A single exposed methionine sits on a helix of this target, and four side chains of the starting binder close around it. The target is the stationary phase growth adaptation protein from Gammaproteobacteria, possibly one domain of it, and the binder is a nanobody. Both chains are numbered straight through from their first residue.

Target: MIYWNDFVCDGITYPLKHLHPEIWEFTQAAKGDKPEKVYKIRIIYSLHCFTVKGGTKLPYSDNRETRSFCFTRYEDSKMLPEIIKTLEAGYVYHTGRQNFLRIDQGTAKEYEVFFTVTRTQGVDLQIYIQSAYLRTRGHTPKAGKIRFAIIAYNTLIGKKISPPRR

Starting nanobody: QVQLVESGGGLVQAGGSLRLSCAASGLTVSTAILGWFRQAPGKEREFVAAIGRGGNTRYADSVKGRFTISRDNSKNTQYLQMNSLKPEDTAVYYCAAIAYIGPSSATLRFYWGQGTQVTVSS

Computed backbone of the complex, before any changes:
Amino acid sequence: MIYWNDFVCDGITYPLKHLHPEIWEFTQAAKGDKPEKVYKIRIIYSLHCFTVKGGTKLPYSDNRETRSFCFTRYEDSKMLPEIIKTLEAGYVYHTGRQNFLRIDQGTAKEYEVFFTVTRTQGVDLQIYIQSAYLRTRGHTPKAGKIRFAIIAYNTLIGKKISPPRR
Amino acid sequence: QVQLVESGGGLVQAGGSLRLSCAASGLTVSTAILGWFRQAPGKEREFVAAIGRGGNTRYADSVKGRFTISRDNSKNTQYLQMNSLKPEDTAVYYCAAIAYIGPSSATLRFYWGQGTQVTVSS
């Protein structure tokens, strides 16, 4: 299971419990003949949500790689658990392969959250937060939007999600 | 136009209490993520508290047990009750909201108030 140890630097502890696995009960409202549906969704976070690539003096490792702890990403990540839960009433961008949300900061910079949704044992679905960072270079992927509820339902029944029209 | 307007800041003695208010217009607080941040002189802005769409609350460790975030959907307003204030709580406090920019958007936006000064004297 992905539980992140707190980061300790110069005698100061930086807690990471906000990025530990969480069960979220997503409720899809009743519509027409279909009754209300409650999904149990496990949300888990990658190392990339609070680290950056490359040679630094602040190493942080999981079982597969060592990265560098990033204080900026760490602070930005404190709102991630609540940002993800906005999916209940919202749309996501979907490229056919990836899902993402954008949070406009009112400047030229945007915070982007990339994630996948899969079936899993023990709960209905798992959301894996692959990365979350402030975009400073490159282009946001071109993508159409789709309601999260459609992604959840189709994933649960094993149906593929076609790229939405842009 | 979205506006967030803070009130309730001021000067208070250590051990005292203040209640900050943040009235919203142009967005609906019941569908937003709401929060408070603060910035002390010479320091970076830091997270204080948040309340999510479902009512779950989160607090910075430095304020847990002393501060309470809440909202009143009928008044479209959020609050930060600050008790047992310490000189280290002195800062400009900013209310914040994260909401979708439109009903069919996959883009959220971070909205900020202009800030209100809280000064805690010894």

That methionine is the target's M79. The binder's F37, F47, A50 and I98 pack against it, while I83 and T86 extend the same helical surface. Beside the helix runs a strand holding I103 and D104, where the binder's third loop, CDR3, lies alongside and pairs backbone to backbone. The site is therefore part greasy and part charged. Everything here, structures and binding changes alike, comes from computer models and not from the bench, so whether any of these designs really binds is unknown. Each design below is compared with the working design, meaning the best one so far.

It seems that R109G, when placed in the working design, is strongly unfavorable to predicted binding. R109 sits in CDR3, where it packs on the target's D104 and forms a salt bridge with it. With glycine the model no longer settles on a reliable placement, so there are no new contacts to read. The likely reason is the loss of a positive charge facing an acidic residue. The working design keeps R109.

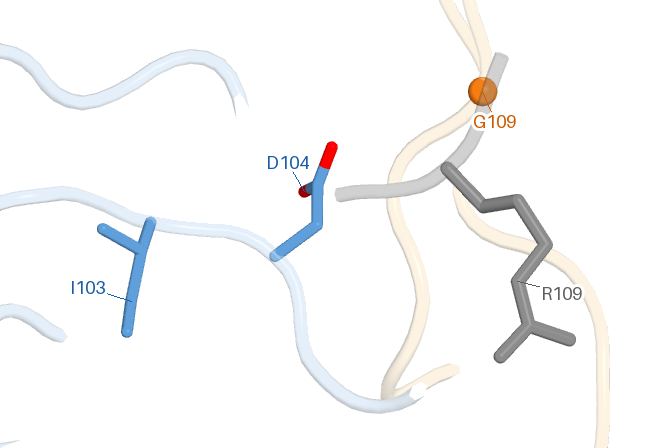
R109G, with the old side chain in gray, the new one in orange, and the target's I103 and D104 in blue. These views use one predicted model apiece and draw its polar contacts as dashes; the text counts only contacts that most of the models share.

With L108T in place, predicted binding to the target is much weaker than for the working design. L108, also in CDR3, packs on the target's T86 and I103 while its backbone pairs with R102 and D104. T108 keeps the backbone pairing but loses the packing, and the binder's I33, A50 and R53 each lose a helix contact too. Threonine is probably too small and too polar for this greasy spot. L108 stays.

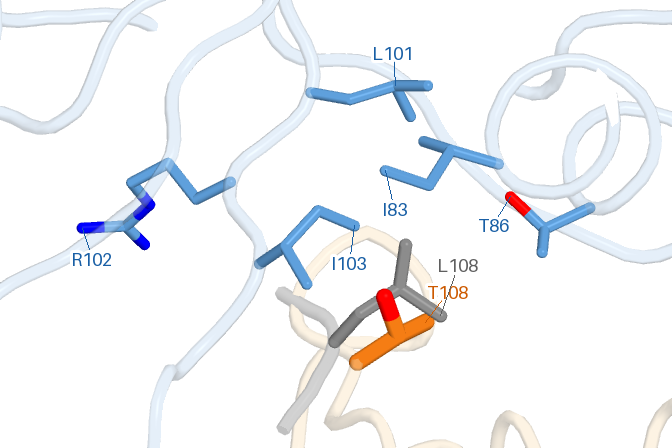
L108T beside the target's I83, T86, L101, R102 and I103.

Introducing I98F into the binder is predicted to lower its affinity for the target. I98, in CDR3, packs on M79 and I83 of the target's helix, and F98 touches the same two residues. What disappears is nearby: A50 no longer packs on M79, nor R53 on T86. The bulkier ring may crowd its neighbors. The working design is unchanged.

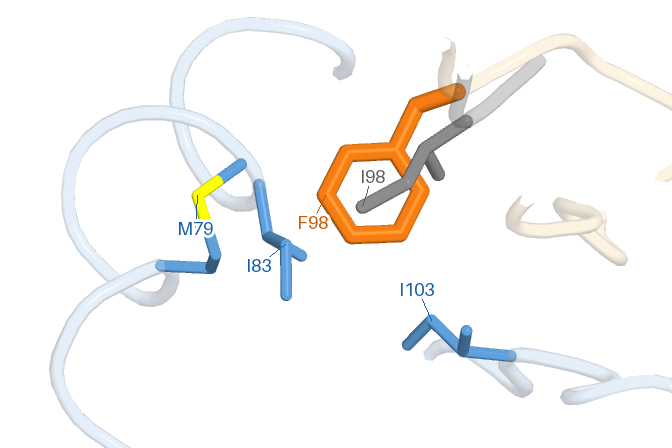
I98F beside the target's M79, I83 and I103.

It is the P103F variant whose binding to the target is assessed next, and that binding is predicted to be on par with that of the working design. P103 lies in CDR3 at the fringe of the interface, only grazing the target's Y91. F103 finds no lasting contact, and R53 loses its packing on T86. A side chain that does so little to begin with probably leaves little to lose. P103 is retained.

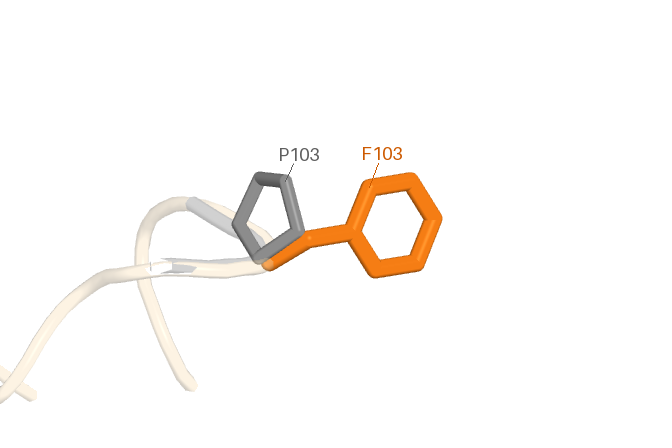
P103F, with no target residue close enough to be drawn.

From what the model says, Y100D likely has no effect on binding. That is a surprise from the contacts: Y100, in CDR3, hydrogen-bonds to the target's T86, both to the residue's side chain and to its backbone, and packs on T86 and G90. D100 holds on to none of this. The contacts don't explain why the loss costs nothing. Y100 remains in the working design.

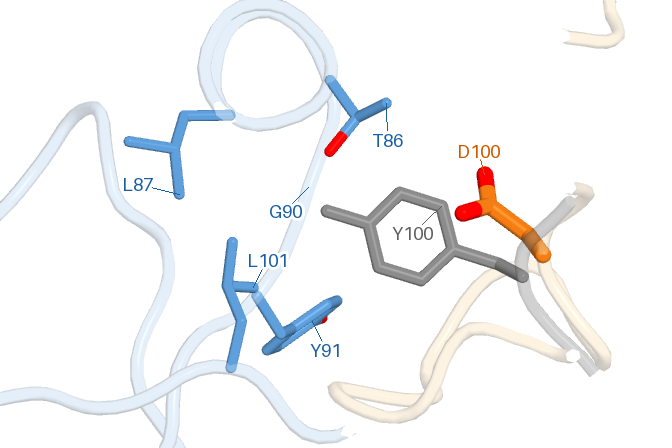
Y100D beside the target's T86, L87, G90, Y91 and L101.

The A106H variant's predicted affinity probably stays level with the working design. A106, in CDR3, packs on the target's Y91, V92 and Y93; H106 packs on Y91 and K145 instead. Elsewhere, R45 gains a salt bridge with the target's D76 and I98 reaches I103, while Y100 loses its packing on T86 and G90 and one hydrogen bond to T86. These gains and losses may roughly cancel. A106 is kept.

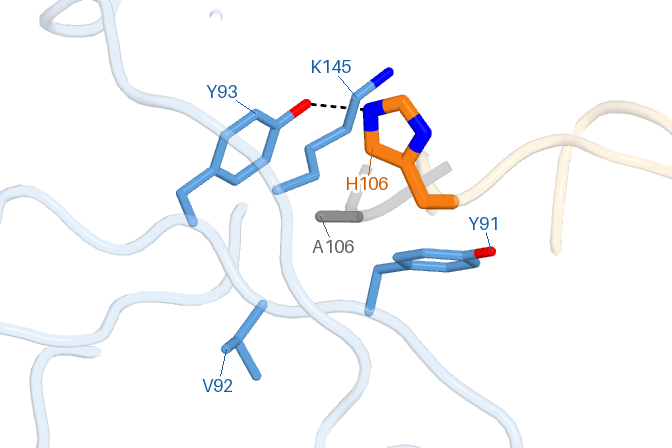
A106H beside the target's Y91, V92, Y93 and K145.

It seems that L108Y, when placed in the working design, is unfavorable to predicted binding. Y108 actually gains contacts over L108: it still packs on T86 and I103, adds L101 and a hydrogen bond to the backbone of T86, and keeps the backbone pairing with R102 and D104. Yet I33 lets go of the target's E82 and I83. A large ring with a polar tip perhaps suits this spot less well than compact leucine. L108 stays.

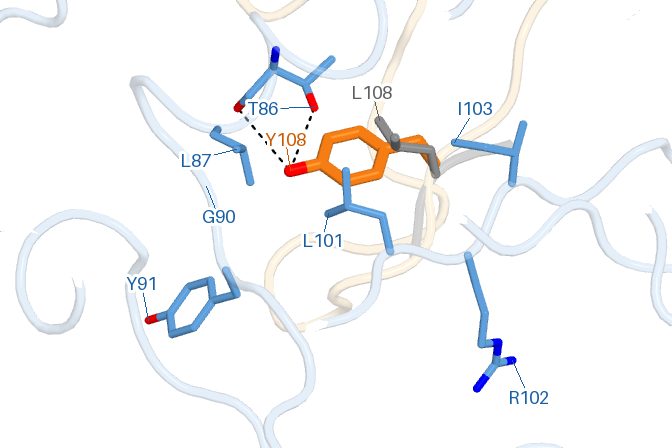
L108Y beside the target's T86, L87, G90, Y91, L101, R102 and I103.

With G52A in place, predicted binding to the target is weaker than for the working design. G52 is in CDR2 and just brushes the target's E82, and A52 does the same. The only other change is a gain, a hydrogen bond from T107 to the target's R102. Nothing in these contacts accounts for the drop. G52 is retained.

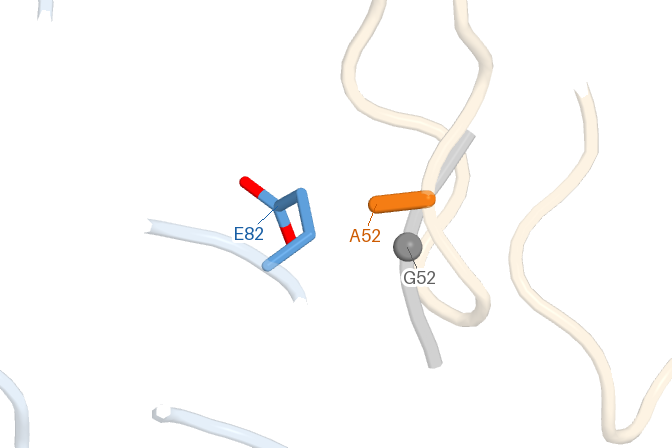
G52A beside the target's E82.

Introducing S105P into the binder is predicted to lower its affinity for the target. S105, in CDR3, only skims Y91 and K145, whereas P105 packs properly on Y91. The costs appear elsewhere: R58 loses its salt bridge with the target's E22 and its packing on P81, and I33 loses I83. Losing that charge pairing may outweigh the small local gain. S105 stays.

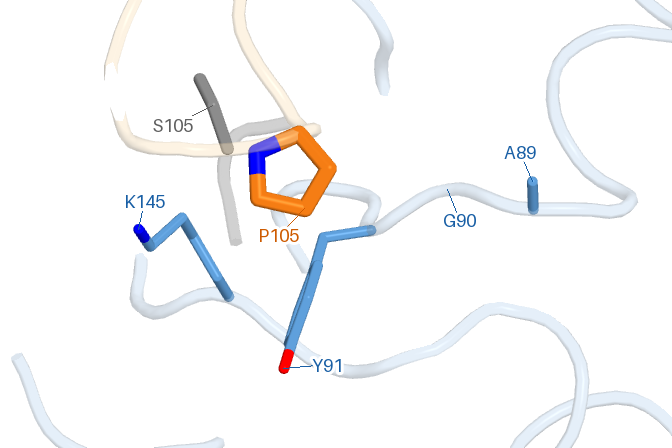
S105P beside the target's A89, G90, Y91 and K145.

It is the S104L variant whose binding to the target is assessed here, and that binding is predicted to be on par with that of the working design. S104, in CDR3, packs on the target's Y91, and its backbone hydrogen-bonds to K145. L104 does both as well. The backbone bond does not rely on the side chain, which may be why the substitution matters so little. S104 is kept.

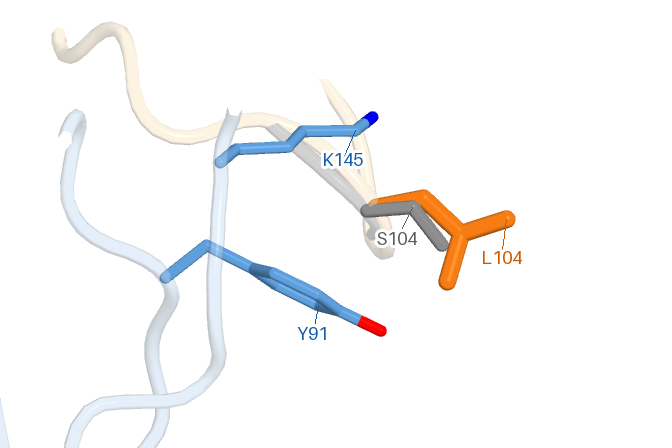
S104L beside the target's Y91 and K145.

From what the model says, F110I likely enhances binding. F110, near the end of CDR3, packs on the target's I103 and pairs through its backbone with D104. I110 keeps both and adds packing on Q105, while I33 picks up M79. A compact aliphatic side chain probably matches I103 better than a flat ring does. The substitution is carried forward, so the working design now has I110.

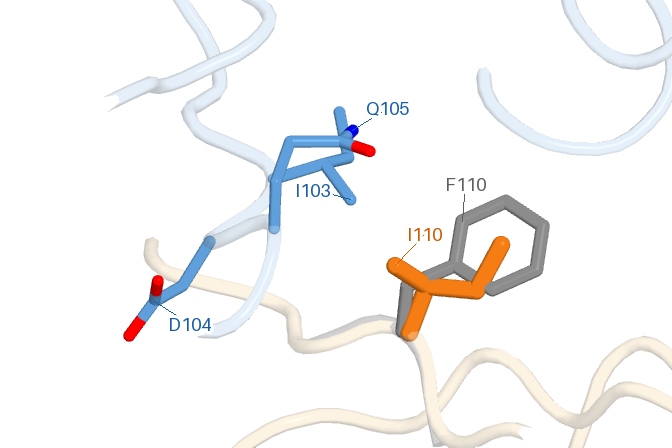
F110I beside the target's I103, D104 and Q105.

The R109N variant's predicted affinity probably sinks far below the working design. R109 still packs on D104 and bridges to it in this background. With N109, the model again fails to commit to a placement, so the new contacts cannot be judged. Asparagine is polar but uncharged, and so cannot replace the salt bridge. R109 stays.

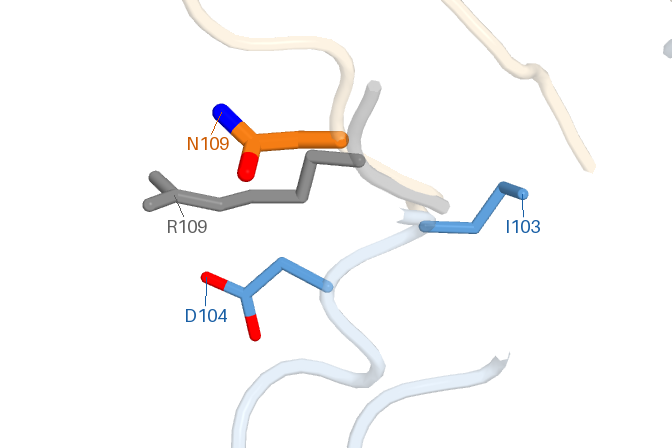
R109N, laid onto the earlier design's pose, beside the target's I103 and D104.

It seems that R58T, when placed in the working design, is unfavorable to predicted binding. R58, in CDR2, packs here on the target's P81, near the acidic E82. T58 makes no lasting contact at all. Threonine is much shorter and carries no charge, so it probably cannot stand in for arginine at this edge of the site. R58 is retained.

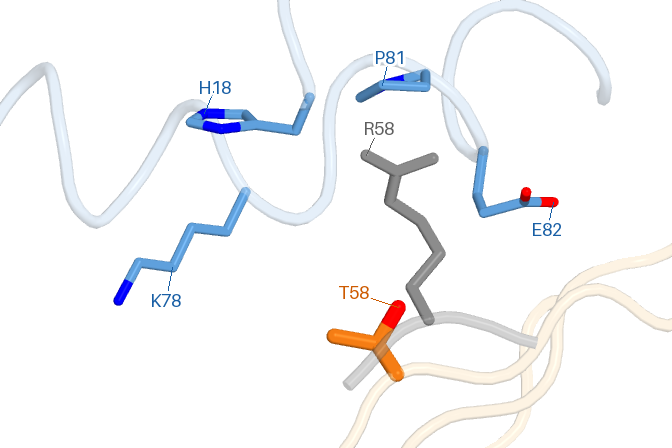
R58T beside the target's H18, K78, P81 and E82.

With T107Q in place, predicted binding to the target is stronger than for the working design. T107, in CDR3, hydrogen-bonds to the target's Y93 and packs on R102. Q107 gives up Y93 but keeps the packing and hydrogen-bonds to R102, to its side chain and its backbone. Y100 loses a bond to T86 and S104 its packing on Y91. Glutamine's longer polar side chain probably serves R102 better. The working design now carries Q107 and I110.

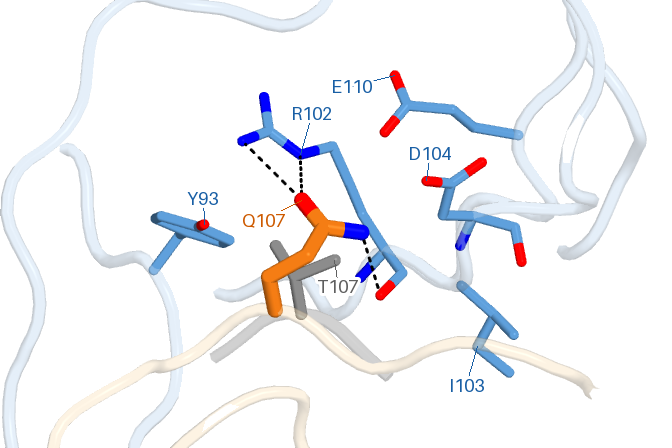
T107Q beside the target's Y93, R102, I103, D104 and E110.

Introducing I33W into the binder is predicted to raise its affinity for the target. I33, in CDR1, packs on M79, E82, I83 and T86. W33 packs on T86, E88 and A89 and hydrogen-bonds to E88, something isoleucine's side chain cannot do. The whole binder also shifts: E44 now packs on the target's Y14, P15 and Y74, while F47 gives up K78 and M79. The gain may therefore not be purely local. W33 joins Q107 and I110 in the working design.

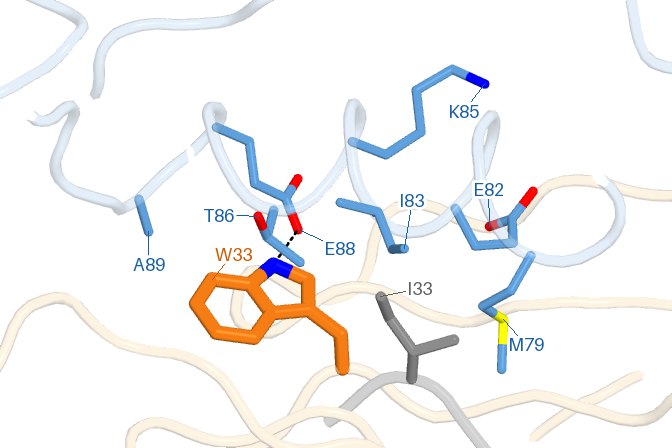
I33W beside the target's M79, E82, I83, K85, T86, E88 and A89.

It is the S105D variant whose binding to the target is assessed now, and that binding is predicted to be much weaker than that of the working design. S105 merely grazes Y93 and K145, and D105 gains a hydrogen bond to Y93. But W33 loses its hydrogen bond to E88 and its packing on E88 and A89, which may be where the cost lies. S105 stays.

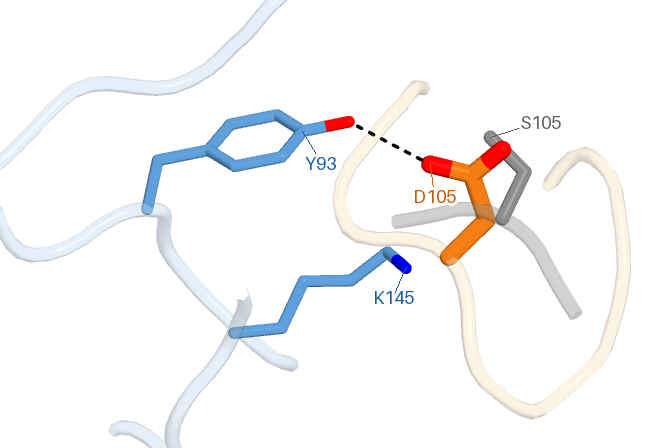
S105D beside the target's Y93 and K145.

From what the model says, S104G likely has no effect on binding. In this background S104 offers the target only a backbone hydrogen bond to K145, and G104 makes the same one. Removing a side chain that has no contact of its own plausibly changes little. The working design keeps S104.

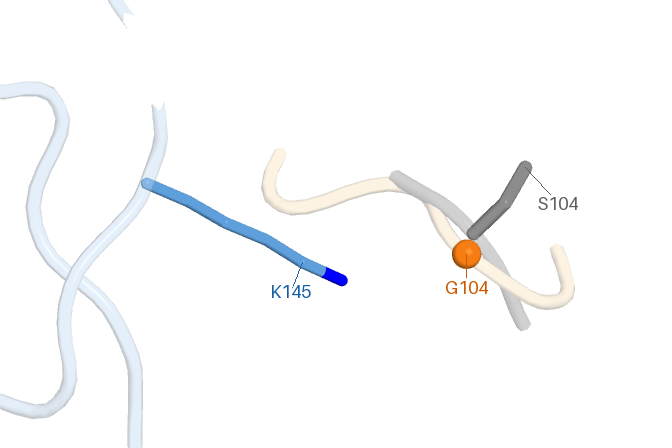
S104G beside the target's K145.

The W33Q variant's predicted affinity probably stays level with the working design. Q33 trades the tryptophan's contacts with E88 and A89 for hydrogen bonds to E82, side chain and backbone, and packs on K85 and T86. R53 gains contacts with A89, though R109 loses its salt bridge with D104. Both side chains can hydrogen-bond to the helix's acidic residues, which may be why they come out even. W33 is kept.

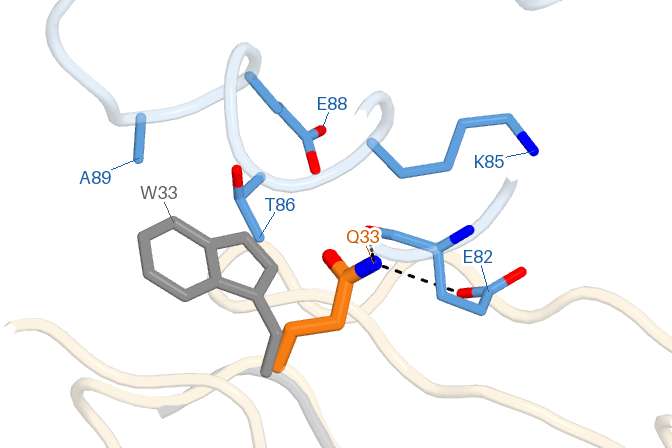
W33Q beside the target's E82, K85, T86, E88 and A89.

The best design overall thus carries I33W, T107Q and F110I, and its predicted binding is far stronger than that of the starting nanobody.

Final nanobody: QVQLVESGGGLVQAGGSLRLSCAASGLTVSTAWLGWFRQAPGKEREFVAAIGRGGNTRYADSVKGRFTISRDNSKNTQYLQMNSLKPEDTAVYYCAAIAYIGPSSAQLRIYWGQGTQVTVSS

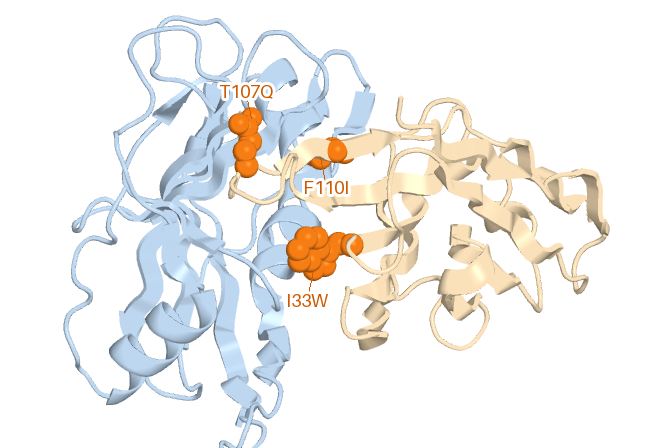
The whole final complex, target in pale blue and binder in pale orange, with the side chains that differ from the start as orange spheres.

What does this target want from a binder? The predictions favor a CDR3 that lies along the strand at R102 to D104, with a different kind of side chain at each step. Position 107 does better with a long polar side chain, glutamine over threonine, facing R102. Position 108 wants leucine: threonine loses the packing, and tyrosine does worse despite extra contacts. Position 109 wants arginine opposite D104, since neutral glycine and asparagine both cost dearly, although W33Q holds level without the salt bridge, so that bridge may not be the whole story. Position 110 prefers isoleucine to phenylalanine against I103.

On the helix, isoleucine at 98 suits M79 and I83 better than phenylalanine. Position 33 favors a side chain that can both pack and hydrogen-bond: tryptophan improves on isoleucine, and glutamine matches tryptophan. Arginine at 58 is worth keeping near E82.

Some positions call for restraint. Proline at 105 is predicted to hurt and aspartate to hurt badly, and even alanine in place of G52 carries a cost that the contacts don't explain. Others look forgiving: 104 accepts leucine or glycine, and 100, 103 and 106 each tolerate the one substitution tried, at least in the starting background. More contacts do not guarantee a better prediction here; what the model seems to reward is the right size and charge at each position, without disturbing the neighbors.